# Mutating a minibinder against NAD(P)H-dependent oxidoreductase subunit E

The target is NAD(P)H-dependent oxidoreductase subunit E from Bacillota, possibly a single domain of it.

Target sequence: MKMAKIEQILEKYGSDPAEIQEILLDVQEEEGYLSQDSLRLLSEKLSLPLSKLYHMATFYEALSLKPLGRYQFQVCTGTACHVRGASRVLDELNTELKINPGEVTPDLNFGLKTVNCVGACALGPVVVVEGKYYGNMSALKVKDLLKHYAKLAKAEQKN

Starting binder sequence: SLRRMVARMMKYVLEAGGTKETFPEIRDEIVAILRRELRAQGKSEEEIAQIVHMILIRVQPRQ

Folding the sequences together gives this model.
Amino acid sequence: MKMAKIEQILEKYGSDPAEIQEILLDVQEEEGYLSQDSLRLLSEKLSLPLSKLYHMATFYEALSLKPLGRYQFQVCTGTACHVRGASRVLDELNTELKINPGEVTPDLNFGLKTVNCVGACALGPVVVVEGKYYGNMSALKVKDLLKHYAKLAKAEQKN
Amino acid sequence: SLRRMVARMMKYVLEAGGTKETFPEIRDEIVAILRRELRAQGKSEEEIAQIVHMILIRVQPRQ
């Protein structure tokens, strides 16, 4: 099963090691994280050093060697965001999800992470969830945001 | 799509020899590339800022 899915991903990219970034992102989306077994198989199939794959997986914020939540809440932190209440947003997420940054809920539906400010947070506090950008966040809006994703997670499980 | 842009910029960071120390210069290059491409697609400046921000979050060095 896992091998067949990885082979489908490899076929999609012609088993081309130059496409390793796309391949890793697809594998991570399929499995929820980059497992040791998957990285070893990719290393073999693409003739890439396993050390290179581990370096990539530990370097980029986009890649994870640990299980990610289905919906990963990323809170942008920095001096400007802190003044605007990013810590209160983070605290509310911590309280509602009952996890600390870097952790995932036991049902694997939700993860929480802080990310460094990259100099573009004019509309902080910012929370990013699965490619959706939420500016001007507050503790109250966190409750609404979580209701939304709880509904999505429930609907996905029935499908 | 955002995922494809992330992958392209991850490749850019890798080929440029990106590190925590060199990332600020690489980040500025990425911003210029992405803004140029997204403007050519007719995206608004607000949408461009959000897309660039989400890409930078993902391609930055961990911790």

All structures and outcomes here come from computation, and none is an experimental measurement.

## Trial 1: M54A

M54A, in the binder's third helix, is computed to be unfavorable. The methionine lies against target V128, G131, K132 and Y133, whereas alanine only grazes G131. Nearby, binder H53 loses its hydrogen bond to target Y133. A long, flexible, nonpolar side chain seems necessary to cover this patch, and the starting design remains the running best.

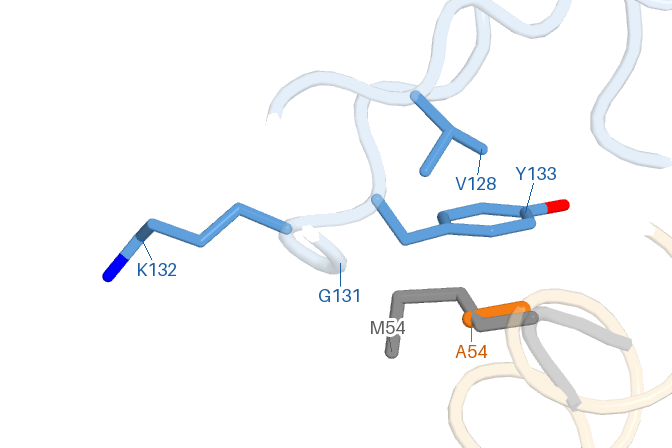
M54A beside target V128, G131, K132 and Y133, with the old side chain in gray, the new one in orange and the target's residues in blue. Only one of the repeated predictions is pictured each time, with dashes for its possible hydrogen bonds; the description keeps to bonds found in a majority of the models.

## Trial 2: A7Q

With A7Q, in the first helix, the binder is far less likely to bind, by the model. The alanine rests against target Q21 and E22. The mutant cannot be placed on the target with confidence, so its contacts are unknown. A reasonable inference is that the helices approach too closely here to admit glutamine, and alanine stays.

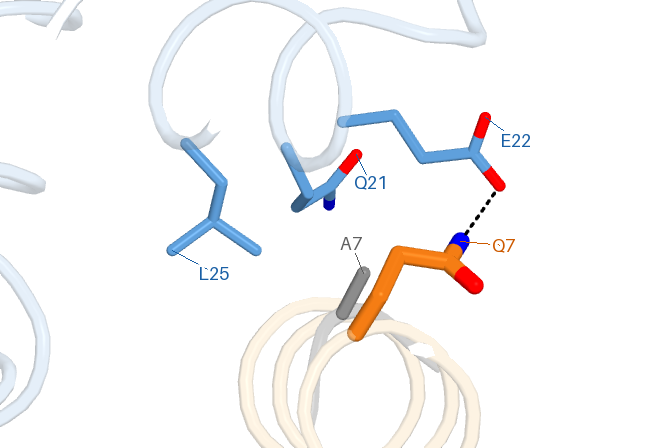
A7Q near target Q21, E22 and L25.

## Trial 3: P61L

The model rates P61L, in the binder's C-terminal loop, as unfavorable. Proline touches target F59. Leucine keeps that contact and reaches target Y60, to which binder L14 also gains a backbone hydrogen bond. These additions do not explain the setback. Proline restricts backbone rotation, so it may be holding the tail in a useful shape, and it is retained.

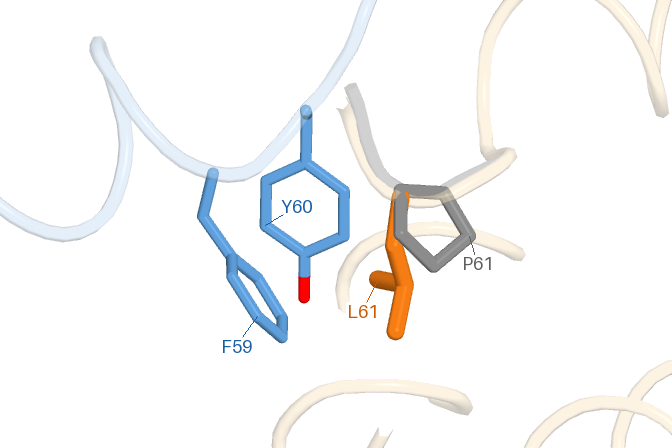
P61L next to target F59 and Y60.

## Trial 4: V59I

V59I, at the end of the third helix, makes the binder more likely to bind, by the model. Both valine and isoleucine only brush target F59 and Y60, and binder R62 loses its salt bridge to target E61, so the contacts offer no clear reason. The extra nonpolar bulk may improve packing within the binder where the helix meets the tail. The running best now carries I59.

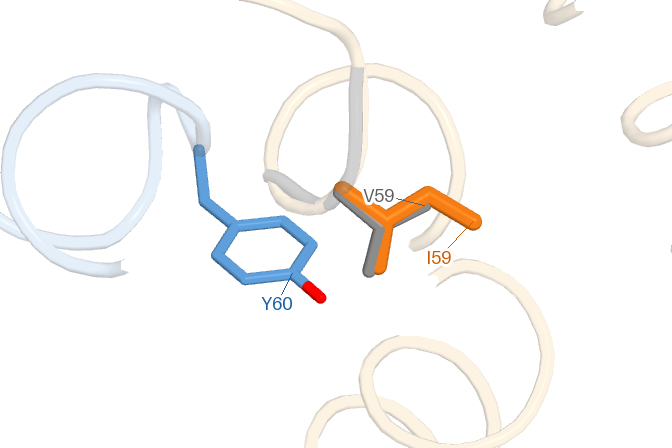
V59I with target Y60.

## Trial 5: M54A

Tried on the new running best, M54A is again computed to be unfavorable. Methionine's packing against target V128, G131, K132 and Y133 shrinks to a faint touch on G131, and the hydrogen bond from binder H53 to target Y133 disappears as before. The repeat suggests that M54 both covers the patch and helps position its neighbor, so it stays.

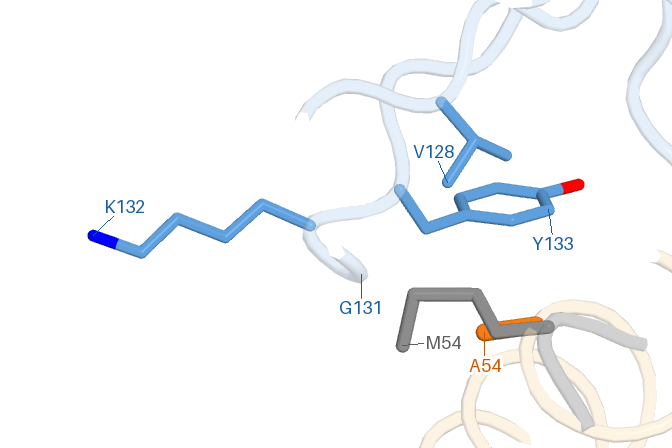
M54A facing target V128, G131, K132 and Y133.

## Trial 6: R58Y

R58Y, in the third helix, leaves the binder about as likely to bind, by the model. Arginine rests on target A62, and its backbone hydrogen-bonds to the backbones of target E61 and A62. Tyrosine keeps the A62 interactions, loses the E61 bond, and adds packing on target V128 and a hydrogen bond to the backbone of target G131. Gains and losses may cancel, and the running best is unchanged.

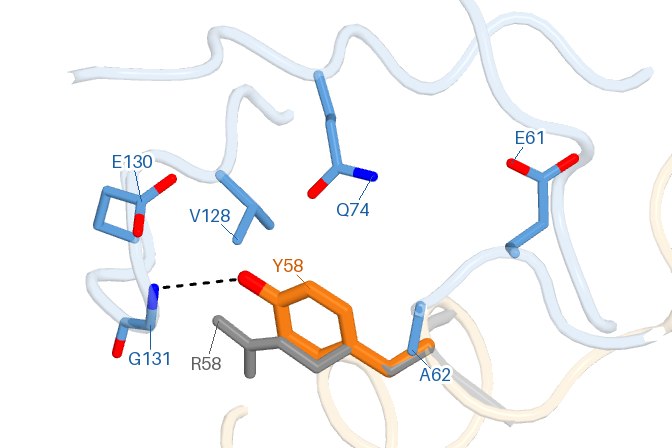
R58Y among target E61, A62, Q74, V128, E130 and G131.

## Trial 7: Q60M

In the binder's tail, Q60M is computed to be unfavorable and is not kept. Methionine preserves glutamine's backbone bond to target E61 and its packing on E61 and V118, and adds contact with target N116. Elsewhere, binder I57 reaches target V128 and binder R62 regains its salt bridge, while binder H53 leaves target A120 and binder Q63 loses a backbone bond to E61.

These mixed changes single out no cause. In the starting structure, however, Q60 hydrogen-bonds to the backbone of target N116, hinting that an amide suits this site better than a nonpolar chain.

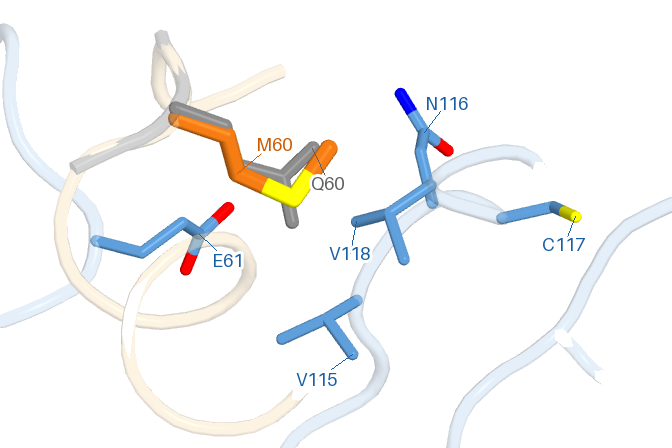
Q60M alongside target E61, V115, N116, C117 and V118.

## Trial 8: R4A

R4A, in the first helix, is computed to be neutral. Although R4 forms a salt bridge with target E22 in the starting structure, it hardly touches E22 in the running best, and the same is true of alanine. An ion pair that comes and goes between models probably contributes little. Without a gain, R4 remains.

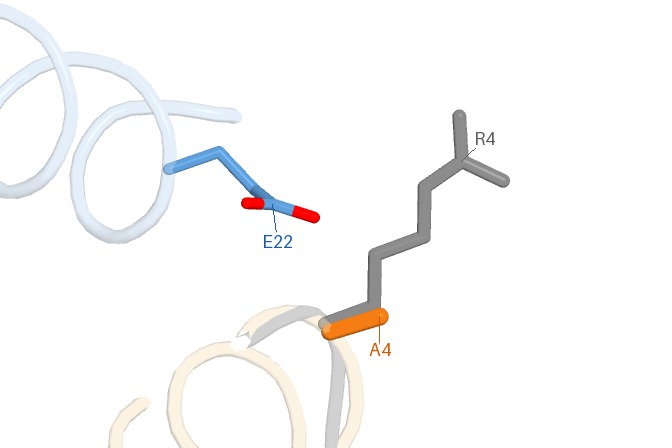
R4A opposite target E22.

## Trial 9: R62L

By the model, R62L makes the binder less likely to bind. This tail arginine hydrogen-bonds to the backbones of target Y60 and L63 and packs on target E61, though it lies near the like charge of target K113. Leucine keeps the backbone bond to target F59 and packs on target T58 and E61, but cannot supply the Y60 and L63 bonds. Binder Q63 also loses its hold on target E61 and N116. Arginine's hydrogen bonds appear to outweigh any repulsion, and it stays.

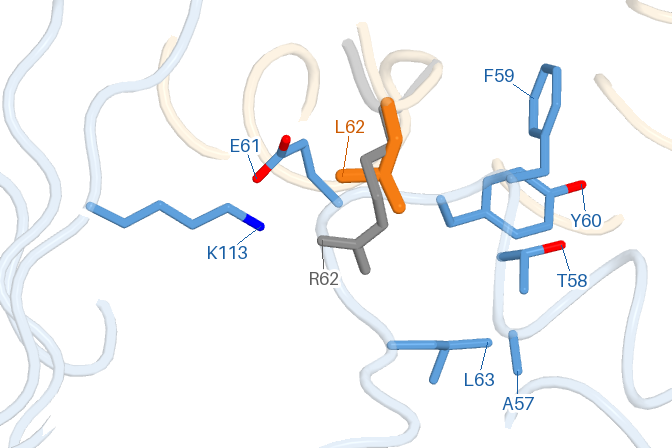
R62L surrounded by target A57, T58, F59, Y60, E61, L63 and K113.

## Trial 10: M10W

M10W, in the first helix, is computed to be strongly unfavorable and is discarded. Methionine fits among target Q21, L25, Y60 and L63 and makes a backbone hydrogen bond with Y60. Tryptophan touches the same residues plus target M56, but loses that bond.

The changes spread. Binder R3 gains interactions with target E22, and binder L14 with target Q21, while binder A7 parts from Q21, V13 from target F59, and R58 from the backbone of target E61. The rigid ring probably forces the binder to shift at a site that flexible methionine fills comfortably.

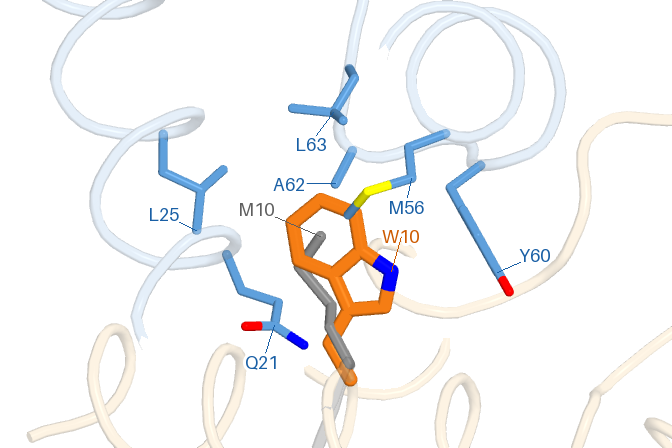
M10W amid target Q21, L25, M56, Y60, A62 and L63.

## Trial 11: R58K

The computed effect of R58K is negligible. Lysine reproduces arginine's packing on target A62 and its backbone bonds to target E61 and A62. Main-chain hydrogen bonds need no particular side chain, which plausibly makes these long, positive residues interchangeable. The running best keeps R58.

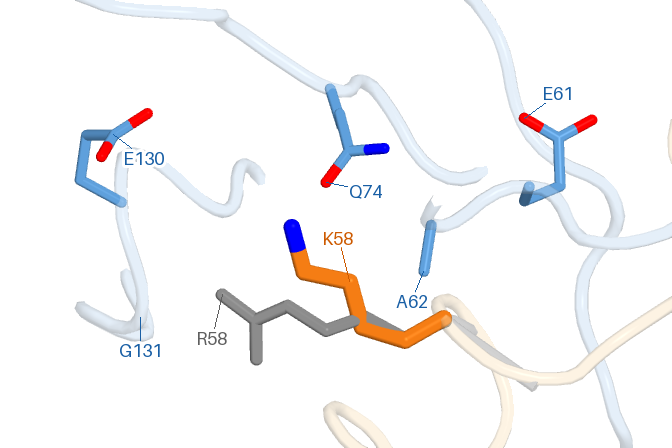
R58K near target E61, A62, Q74, E130 and G131.

## Trial 12: K11S

A binder with K11S, in the first helix, is less likely to bind, by the model. Lysine lies against target Q21, which serine scarcely reaches, and binder Q63 loses its backbone bond to target E61. Lysine's hydrocarbon stem probably provides useful packing, and serine is also a poorer helix former. K11 is retained.

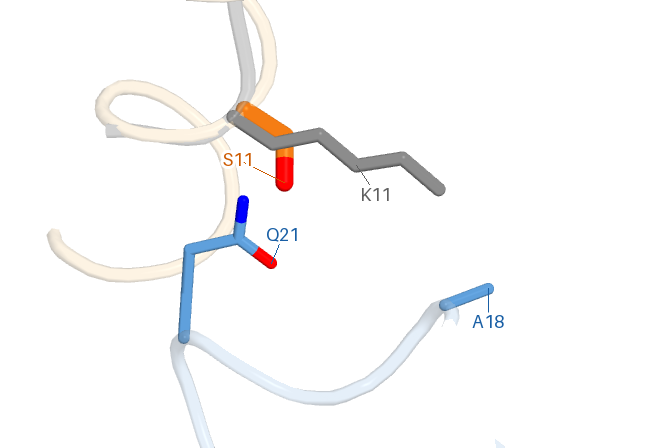
K11S beside target A18 and Q21.

## Trial 13: I59T

I59T is computed to be highly unfavorable, so I59 stays. Isoleucine brushes target F59 and Y60, threonine brushes only Y60, and binder R62 regains its salt bridge to target E61. Such small changes do not account for so large an effect. Isoleucine, valine and threonine all branch at the beta carbon, and their predicted order follows their hydrophobicity. This suggests a partly buried position that supports the binder's own structure and tolerates a hydroxyl poorly.

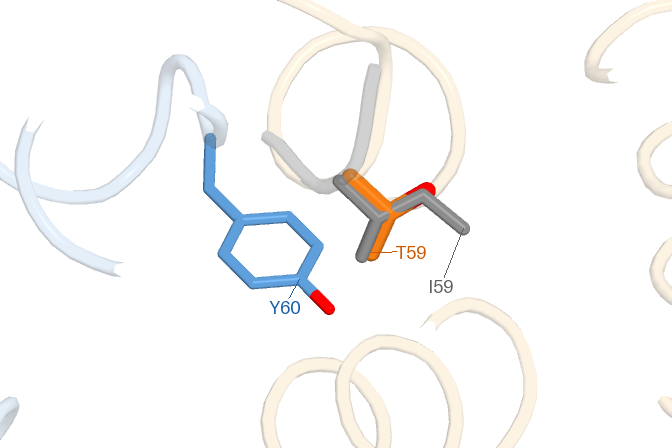
I59T with target Y60.

## Trial 14: R58Q

R58Q raises the likelihood of binding, by the model. Glutamine keeps the packing on target A62 and the backbone bonds to target E61 and A62, and adds a hydrogen bond to target Q74, although binder Q63 loses its backbone bond to E61. Arginine, lysine and tyrosine all fail to bond with Q74, so a neutral amide of suitable reach is the likely advantage. Q58 joins I59 in the running best.

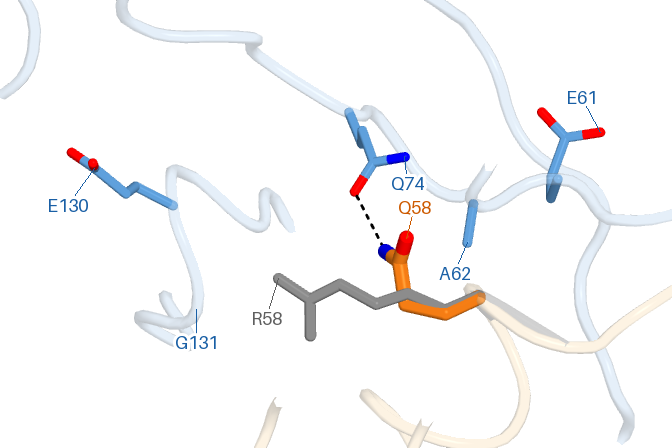
R58Q among target E61, A62, Q74, E130 and G131.

## Trial 15: R3Q

With R3Q, in the first helix, the modelled chance of binding is essentially unchanged. Arginine packs on target L25 and forms salt bridges with target D26 and E29. Glutamine keeps the packing and hydrogen-bonds to D26. Water competes for exposed charges, which may be why a neutral polar contact serves about as well. R3 is left in place.

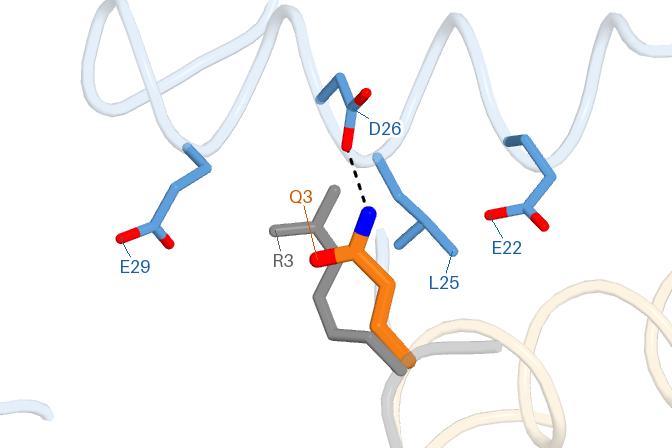
R3Q facing target E22, L25, D26 and E29.

## Trial 16: Q50R

Q50R, in the third helix, is computed to be neither favorable nor unfavorable. Both side chains lie against target Y133, and arginine finds no salt bridge. Either stem seems able to cover the ring, whatever the charge at its tip. The running best keeps Q50.

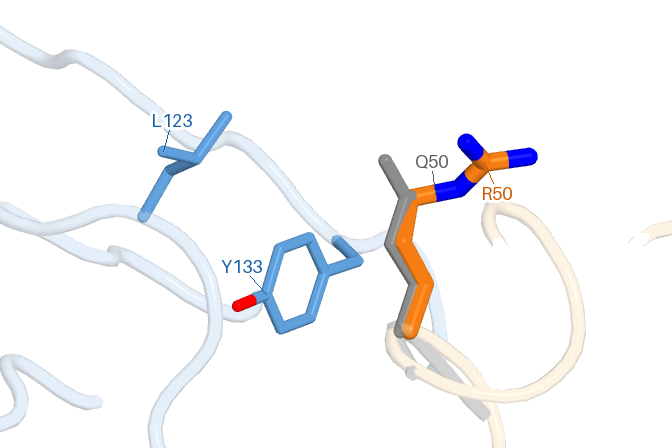
Q50R near target L123 and Y133.

## Trial 17: R62F

The model finds R62F unfavorable. Phenylalanine retains the backbone bond to target F59, packs on target E61 and removes the positive charge near target K113. Like leucine, however, it gives up arginine's hydrogen bonds to the backbones of target Y60 and L63. The shared loss points to a need for hydrogen-bond donors here, and R62 stays.

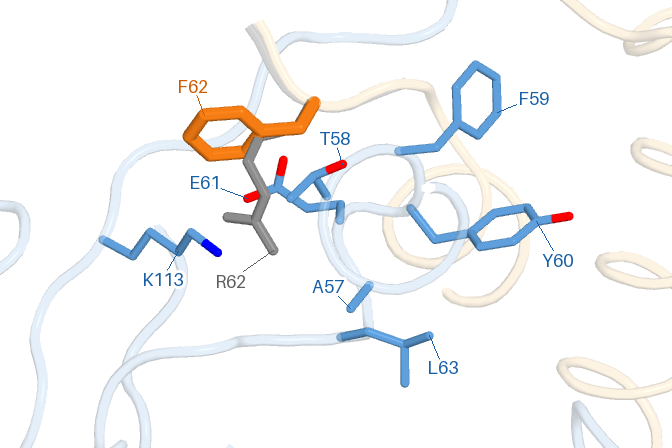
R62F surrounded by target A57, T58, F59, Y60, E61, L63 and K113.

## Trial 18: L14D

L14D, in the first helix, is computed to be favorable. Leucine only skims target Q21, K52 and Y60. Aspartate hydrogen-bonds to Q21 and Y60 and packs on Y60, while binder V13 loses contact with target F59. The carboxylate can accept bonds from an amide and a phenolic hydroxyl, apparently turning a loose nonpolar contact into a specific polar one. D14 enters the running best.

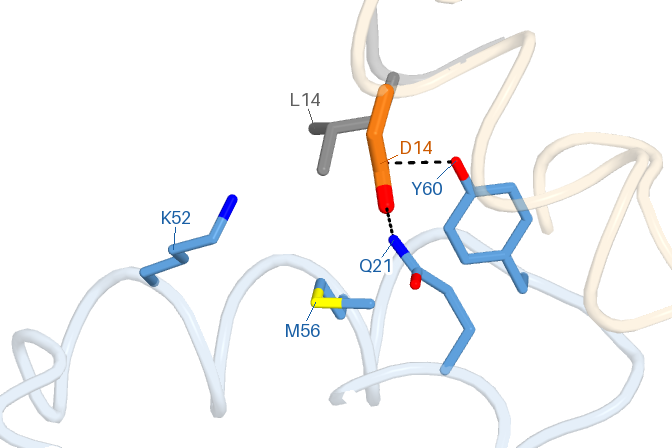
L14D beside target Q21, K52, M56 and Y60.

## The resulting design

The best design overall carries L14D+R58Q+V59I. By the model, it is far more likely to bind than the starting design, and its interface is predicted with confidence.

Final binder sequence: SLRRMVARMMKYVDEAGGTKETFPEIRDEIVAILRRELRAQGKSEEEIAQIVHMILIQIQPRQ

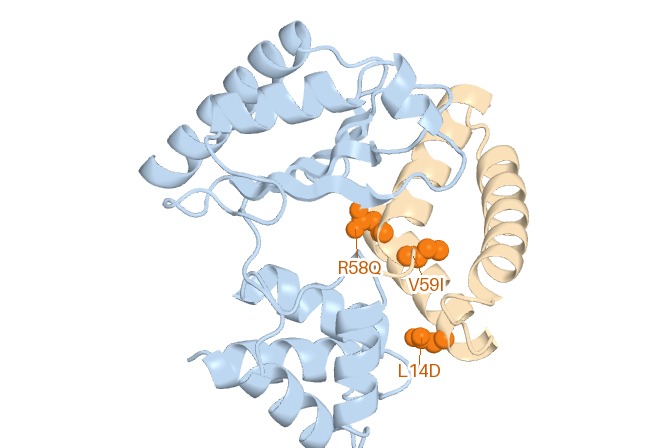
The whole final complex, with the target in pale blue, the binder in pale orange and the side chains that differ from the start as orange spheres.

## What this target wants from a binder

Along the binder's first helix, the predictions favor a close fit around target Q21 and Y60: a small residue at 7, flexible methionine at 10, a long side chain at 11 and a hydrogen-bond acceptor such as aspartate at 14. Added bulk at 7 or 10 is strongly disfavored.

In the third helix, they favor methionine at 54 to cover target V128 through Y133, glutamine at 58 to reach target Q74, and hydrophobic isoleucine at 59. Shortening 54 or making 59 polar is best avoided. Binder H53, L56 and I57 also line the interface, but their preferences are untested.

The tail pairs its backbone with target F59 and E61. Here the predictions favor glutamine at 60, proline at 61 and hydrogen-bond-donating arginine at 62 over the hydrophobic replacements tried. Charge seems to matter little at binder positions 3, 4 and 50, so fit and well-placed hydrogen bonds look more valuable against this target than extra salt bridges.